# Nanobody edits at the TsaE interface

Target, the tRNA threonylcarbamoyladenosine biosynthesis protein TsaE from Gemmatimonadota: MIRPLTQAELEAEGVALGRSLPPGTLLTFEGELGAGKTTFIKAIARGLGVAAATSPTYALVHRYRARRGPVFHLDCFRLRAPDEAADLDWEGLLGEGDAILVEWPERAGAWLPQPARRFRLHHLPDADRRGLEIV

Starting nanobody (VHH): QVQLVESGGGLVQAGGSLRLSCAASGFTSSFLSIAWFRRAPGKEREFVAAIFLRSGSIFYTDSVKGRFTISRDHAKNTVSLQMNSLRPEDTAVYYCATRLRGSQYDYWGQGTRVTVSA

Predicted complex (target, then binder):
């Protein structure tokens, strides 16, 4: 089911989710460019206690300082092939991160660990809203 | 193979204390974390406390911070939750759970009931 949400509603959802996540949770975020993935991820990070994201646009793995422990944000958009994801230390990320937030998970192929939840963000005809789907 | 057994639950008055234990066996060298969750009547299961076994990092939900202490004892296969200053809203079945290779807590104990009376 795709839930239509304003930006404020999407952000509130993300903050609430971040506050409730068990430590070590990996989440994935699918969807077209501009569909709300970054907005939702930033809100989740705020719920986990990240004050500000400092990651450059071109880095694959971003480490954020957060209230309980580090939050890892992986932007897989620039992976050329799934085999590049094999070089990531997935076990290390899972063993250290309070949360692991993965954009463009399809680019990592079979190397991606089983996520606790898969999200898909959608453009909607109402430009003021985005669709949030739990896949 | 993996077994998690909780103990130490019971009935206690508000302001009192209980100590829960989680005994783990099977593939314990592969565990990434051991965590306590609880389910109150009519509510969803919620995270309480966790310890990451490689780093030693400890995590608490905000409502228990300062009152509950998670620890490993010398055997490293037993994780305890010391619960002080208990409140009626802490009444729940408490479960221990573990993650091995993924982000999900796939292995769960049977639970131990904690009842805090006013």
């Amino acid at each position: 089911m795709i839930r239509p949400l304003t930006q404020a509603e999407l952000e509130a959802e993300g903050v609430a989710l971040g506050r409730s996540l068990p430590p070590g949770t990996l989440l994935t975020f699918e969807g077209e460019l501009g569909a709300g993935k970054t907005t939702f991820i930033k809100a989740i990070a705020r719920g986990l206690g990240v004050a500000a994201a400092t990651s450059p646009t071109y880095a694959l793995v971003h480490r954020y300082r957060a209230r309980r422990g580090p939050v890892f944000h992986l932007d897989c958009f620039r992976l050329r092939a799934p085999d590049e994801a094999a070089d990531l230390d997935w076990e290390g990320l899972l063993g250290e991160g309070d949360a692991i937030l993965v954009e463009w998970p399809e680019r990592a192929g079979a190397w991606l660990p089983q996520p606790a939840r898969r999200f898909r963000l959608h453009h909607l005809p109402d430009a003021d809203r985005r669709g949030l789907e739990i896949v | 193979q993996v077994q998690l057994v909780e103990s130490g639950g019971g009935l206690v008055q508000a302001g009192g204390s209980l100590r829960l234990s989680c005994a783990a066996s099977g593939f314990t060298s592969s565990f990434l974390s051991i965590a306590w969750f609880r389910r109150a009547p009519g509510k969803e299961r919620e995270f309480v406390a966790a310890i990451f076994l490689r780093s030693g990092s400890i995590f608490y939900t905000d409502s228990v911070k300062g009152r509950f202490t998670i620890s490993r004892d010398h055997a490293k296969n037993t994780v305890s939750l010391q619960m002080n200053s208990l409140r009626p809203e802490d009444t729940a079945v408490y479960y221990c759970a573990t993650r091995l290779r993924g982000s999900q807590y796939d292995y769960w104990g049977q639970g131990t009931r904690v009842t805090v009376s006013a």

The site on TsaE includes the P22–G24 loop, the T25–L26 strand, a helix around E91–E96, and loop residues R67, R68, D98 and A116. The binder meets it with its three CDR loops and part of its framework. Numbering is sequential along each chain, and edited residues are always the binder's. However plausible they look, all structures and binding effects here are computed rather than measured.

## CDR2 and CDR3 across the site

The first design combines R54N and S103Y. R54 in CDR2 grazes target E91 and G92, while S103 in CDR3 rests against target T25 and L26 and hydrogen-bonds to the backbone of L26 and A116. Benchmarked against the start, the variant ranks lower for predicted binding. N54 makes no lasting contact, and Y103 lies against target P113–P115 without serine's hydrogen bonds. Either edit could be responsible.

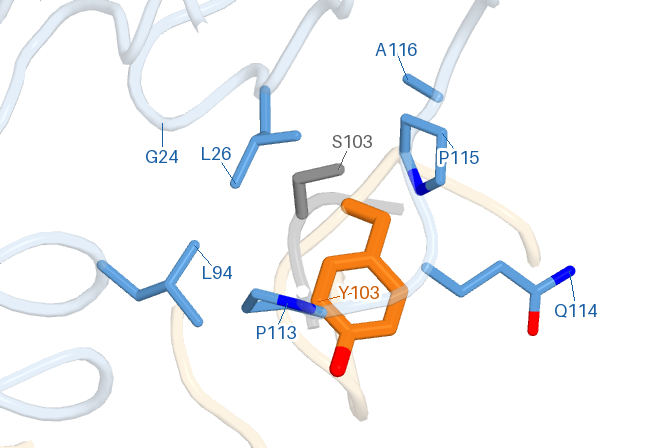
S103Y near target L26 and P113–A116, with the old side chain gray, the new one orange and the target's residues blue. Here and below, any dashes link polar atoms that lie close in one sampled model; a bond that most other predictions lack is treated as absent in the text.

Next come F59V and R99S. F59 in CDR2 contacts target P23, R68 and D98, while R99 in CDR3 lies on target G24 and hydrogen-bonds to the L94 backbone. The model says the pair greatly weakens the starting interface. No reliable pose emerges. Both replacements may be too short to reach the old partners, but their effects cannot be separated.

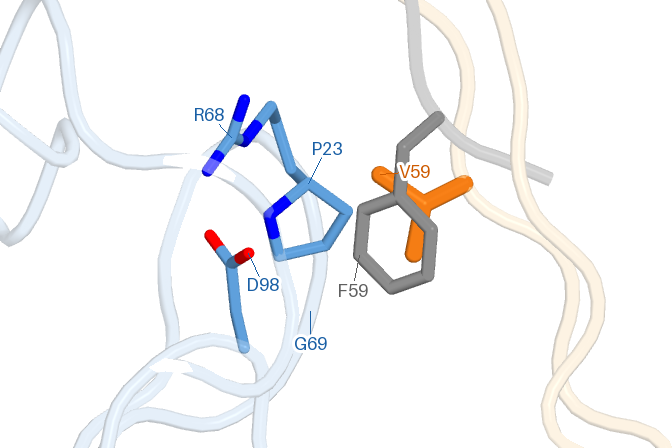
F59V beside target P23, R68, G69 and D98.

F52G removes a CDR2 ring that sits against target P23, G95 and E96. The variant is expected to bind far worse than the start. Its placement is uncertain, plausibly because glycine leaves nothing to span the target's loop and helix end.

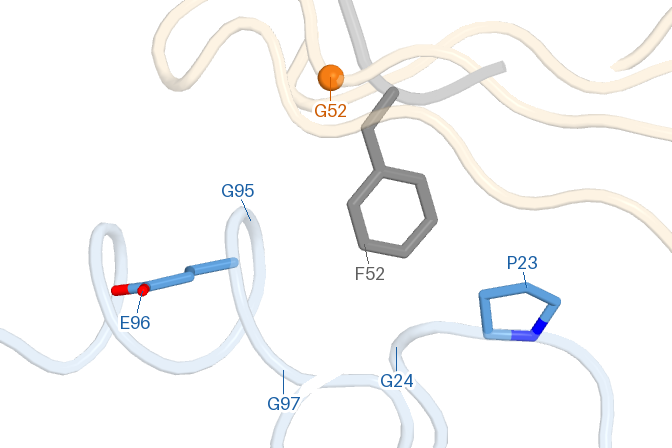
F52G with target P23, G24 and G95–G97.

F52L swaps the same ring for leucine, together with I58K at a CDR2 position with no stable target contact. Relative to the start, the modelled association is much weaker. The pose is unresolved, and this design alone cannot show which edit matters.

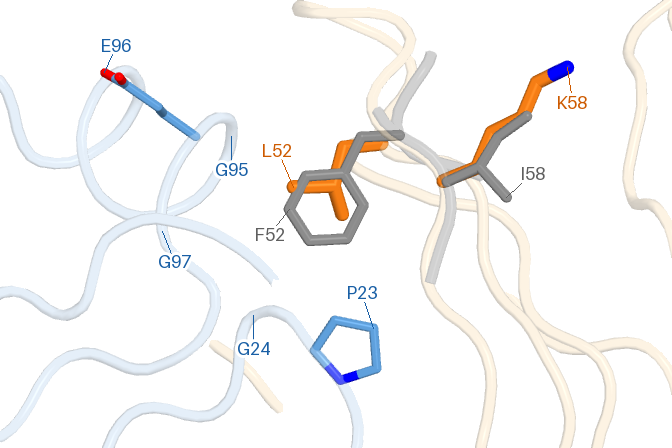
F52L and I58K, shown with target P23, G24 and G95–G97.

R54K and S103F replace the arginine near target E91 and the serine bonded to target L26 and A116. Together they are predicted to strongly disfavor binding compared with the start. K54 finds no steady partner, and F103 touches target L26, P113 and Q114 without the hydrogen bonds. A ring may suit this stretch of backbone poorly, though losing the arginine could also contribute.

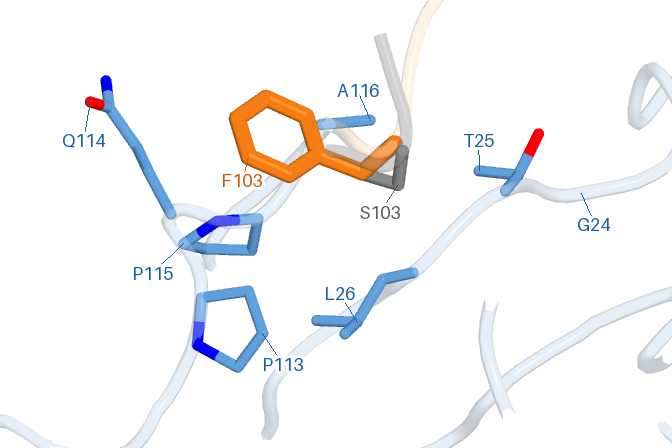
S103F among target G24–L26 and P113–A116.

S103D alone puts a carboxylate in place of that serine's hydroxyl. The computed effect against the start is very unfavorable. There is no dependable structure to inspect, but a charged aspartate side chain cannot donate a hydrogen bond, and its added bulk may fit poorly so near the target backbone.

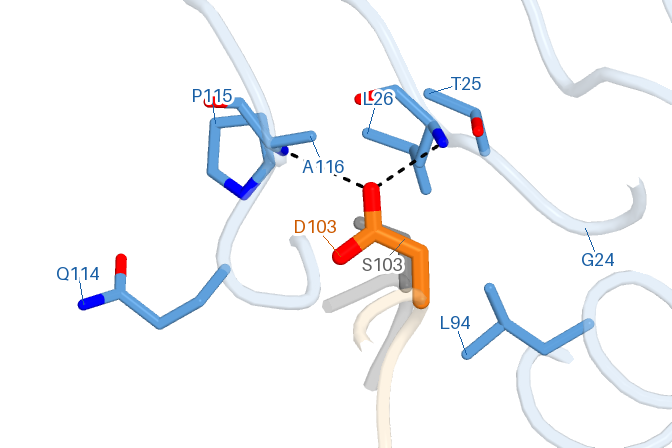
S103D near target G24–L26 and Q114–A116.

Y105V replaces a CDR3 tyrosine that hydrogen-bonds to the backbone of target P23. The variant ranks far below the start for predicted binding. No clear binding mode remains, perhaps because valine has neither the reach nor the hydroxyl for that bond.

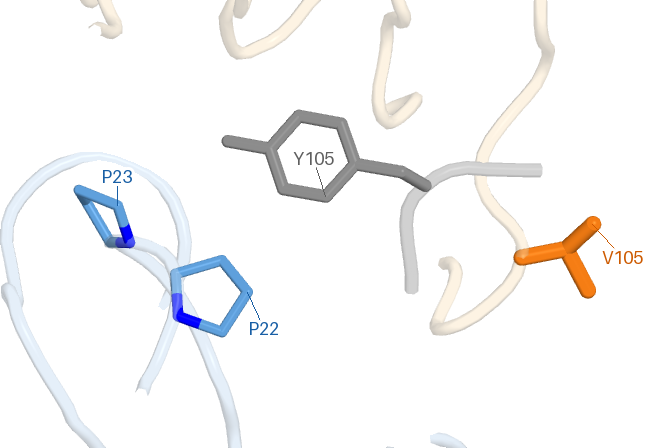
Y105V laid onto the earlier design's pose, beside target P22 and P23.

F52L now comes on its own, replacing the ring against target P23, G95 and E96. The model says it leaves the interface much weaker than at the start, and offers no trustworthy pose. Leucine therefore does harm even without I58K, which suggests that this position needs a broad, flat ring as well as hydrophobicity.

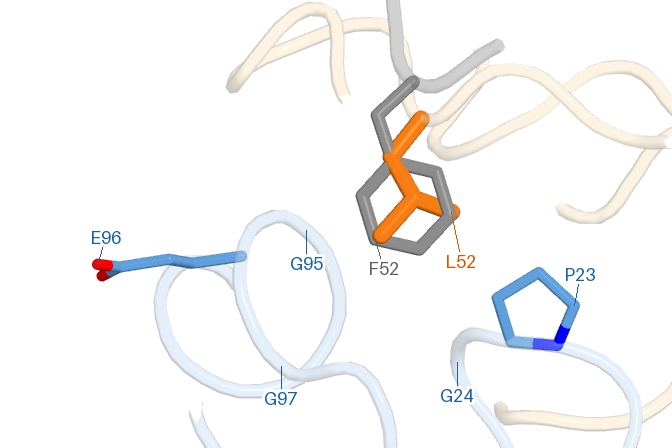
F52L with target P23, G24 and G95–G97.

## The edge along the target helix

G102Y adds a ring to a CDR3 glycine that only brushes target L94. The variant is expected to bind better than the start and becomes the best design so far. Y102 lies against target W90 and E91, binder R101 also reaches E91, and binder F52 extends to target G97. These gains seem to outweigh binder S103 losing its hold on target T25 and L26.

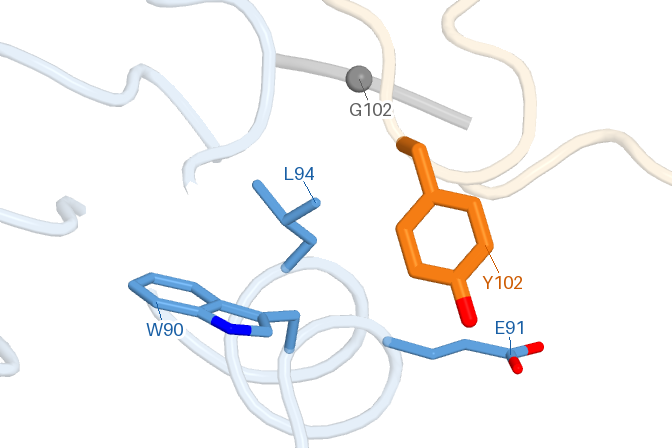
G102Y beside target W90, E91 and L94.

On that background, S55N changes a CDR2 serine with no lasting target contact. Relative to the best design so far, the edit strengthens the modelled association and is carried forward. N55 only skims target G95 and E96, so the contacts do little to explain the gain.

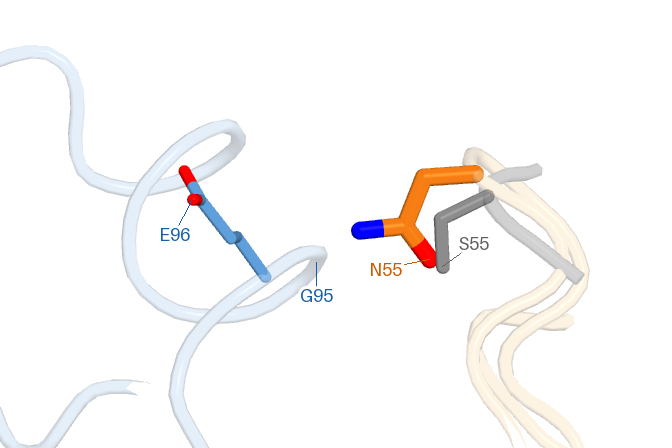
S55N near target G95 and E96.

R54D reverses the charge of an arginine that now hydrogen-bonds to the backbone of target E91. Against the best design so far, it is predicted to strongly disfavor binding. The binder cannot be placed reliably. Aspartate probably lacks the reach to replace arginine and may be repelled by the target glutamate.

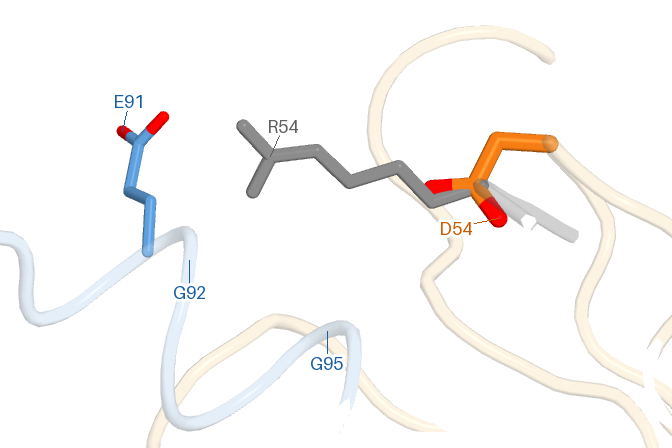
R54D laid onto the earlier design's pose, with target E91, G92 and G95.

## CDR3 and the target's loops and strand

Y105W enlarges the tyrosine that now rests on target P22 as well as bonding to the P23 backbone. The model says this greatly weakens the interface of the best design so far. W105 hardly meets either proline, and binder Y102 and Q104 lose their packing against target E91 and T25, respectively. An aromatic ring alone is apparently insufficient without tyrosine's shape and hydroxyl.

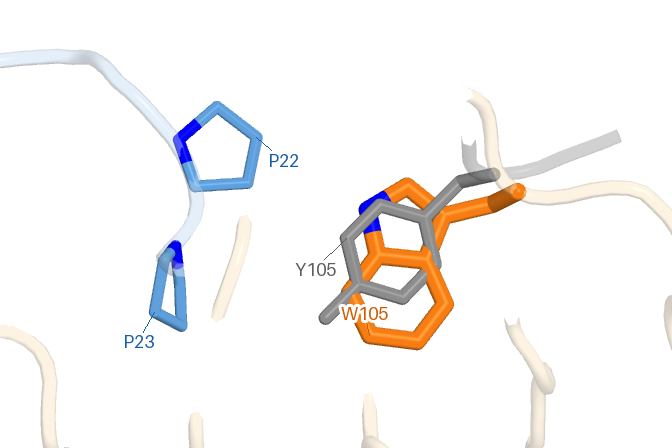
Y105W beside target P22 and P23.

Y102G and S103G strip two neighboring side chains. In the best design so far, Y102 hydrogen-bonds to target E91 and contacts E91 and P113, while S103 has no stable partner. The variant is expected to bind better and takes the lead, with S55N retained. G102 touches the target only lightly, and binder R101 loses its salt bridge to E91. However, G103 forms backbone-to-backbone hydrogen bonds with target L26 and Q114, binder R99 gains a bond to the target G24 backbone, and binder Q104 trades target T25 for Q114. The glycines may let the loop settle closer, though neither edit can be credited alone.

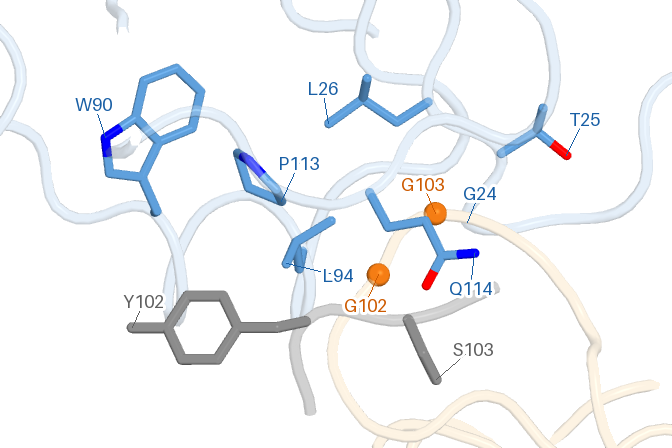
Y102G and S103G among target G24–L26, W90, L94, P113 and Q114.

F31L alters a CDR1 residue with no steady contact, while R99K replaces the arginine bonded to the backbone of target G24 and L94. Relative to the best design so far, the pair greatly weakens the computed association. L31 remains unengaged, K99 keeps only the G24 bond, and binder F52 and Q104 lose some packing. A likely reason is that lysine cannot bridge two backbone sites as arginine's branched tip does, although F31L is not ruled out.

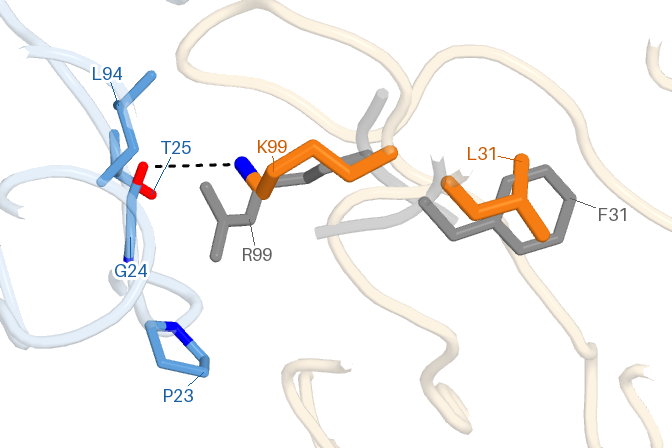
R99K and F31L, shown with target P23–T25 and L94.

## Around target P23 and the neighboring helix

F52N puts a small amide in place of the ring that now covers target P23, G24 and G95–G97. The variant is expected to bind far worse than the best design so far. No convincing pose is found. As with glycine and leucine, the loss of the broad aromatic face is the probable cause.

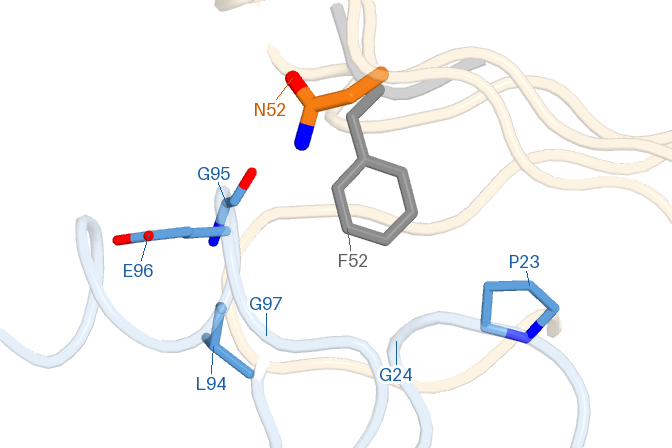
F52N laid onto the earlier design's pose, with target P23, G24 and L94–G97.

Y105K exchanges the tyrosine on target P22 and P23 for a flexible, charged chain. Relative to the best design so far, the predicted association is much weaker, and the geometry is uncertain. Lysine can donate hydrogen bonds but presumably cannot hold its donor in place while lying flat against proline.

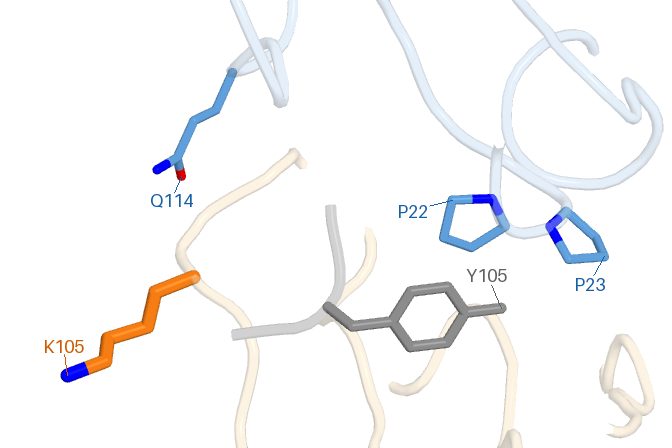
Y105K laid onto the earlier design's pose, near target P22, P23 and Q114.

L53E adds a charge at a CDR2 position with no persistent target contact. Its computed influence on binding is roughly neutral, and the best design so far keeps L53. E53 also stays clear of the target, which probably explains the tolerance, although binder R99 loses its bond to target G24.

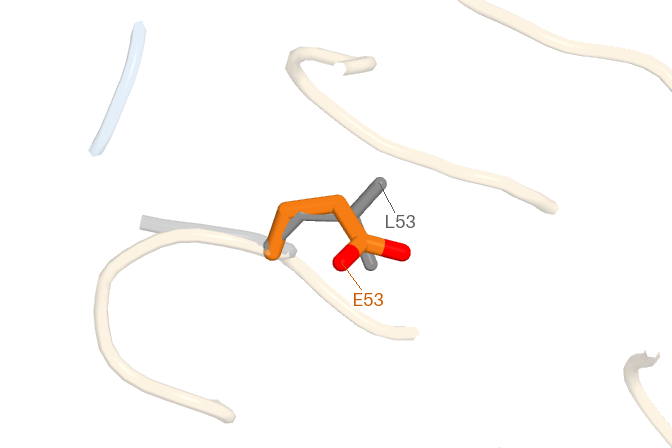
L53E, with no target residue close enough to be drawn.

R54H shortens the arginine lying against target E91. Compared with the best design so far, the predicted effect is very unfavorable. H54 makes no stable contact, binder F52 leaves target G97, and binder G103 loses its backbone bonds. Binder R101 regains its salt bridge with target E91, apparently without making up the loss. Arginine's reach may help seat the whole binder.

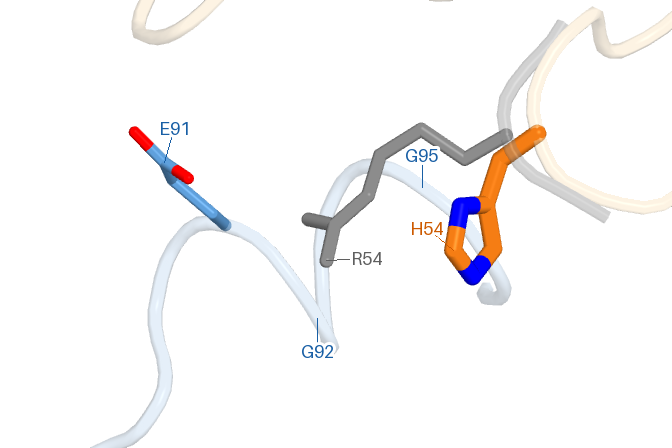
R54H beside target E91, G92 and G95.

## The whole interface

The best design overall carries S55N and S103G, with position 102 back at glycine. It ranks far above the start for predicted binding, and its interface is modelled with confidence.

Final nanobody: QVQLVESGGGLVQAGGSLRLSCAASGFTSSFLSIAWFRRAPGKEREFVAAIFLRNGSIFYTDSVKGRFTISRDHAKNTVSLQMNSLRPEDTAVYYCATRLRGGQYDYWGQGTRVTVSA

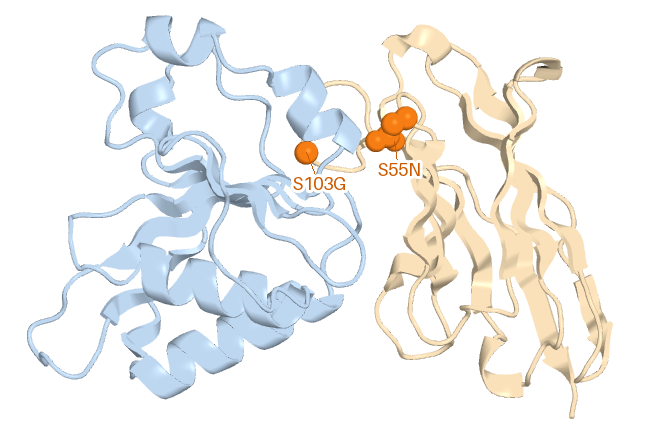
The final complex, with the target pale blue, the binder pale orange and the side chains that differ from the start as orange spheres.

The predictions favor a binder that covers target P22 and P23 with aromatic rings and hydrogen-bonds to the exposed backbone nearby. On the binder, that means phenylalanine at 52, tyrosine at 105 and arginine at 54, reaching toward target E91. F59 and R99 also look worth keeping, though they are changed only in paired edits. Binder L32, F37 and F47 supply further packing, and D62 forms a salt bridge with target R67, but these positions are untested.

In CDR3, the predictions favor glycines at 102 and 103 together, with tyrosine at 102 helpful when 103 is serine. In CDR2, they prefer asparagine to serine at 55 and tolerate glutamate at 53. They argue against smaller side chains at 52, shorter or acidic ones at 54, replacing the tyrosine at 105, and aspartate or, less certainly, aromatic rings at 103.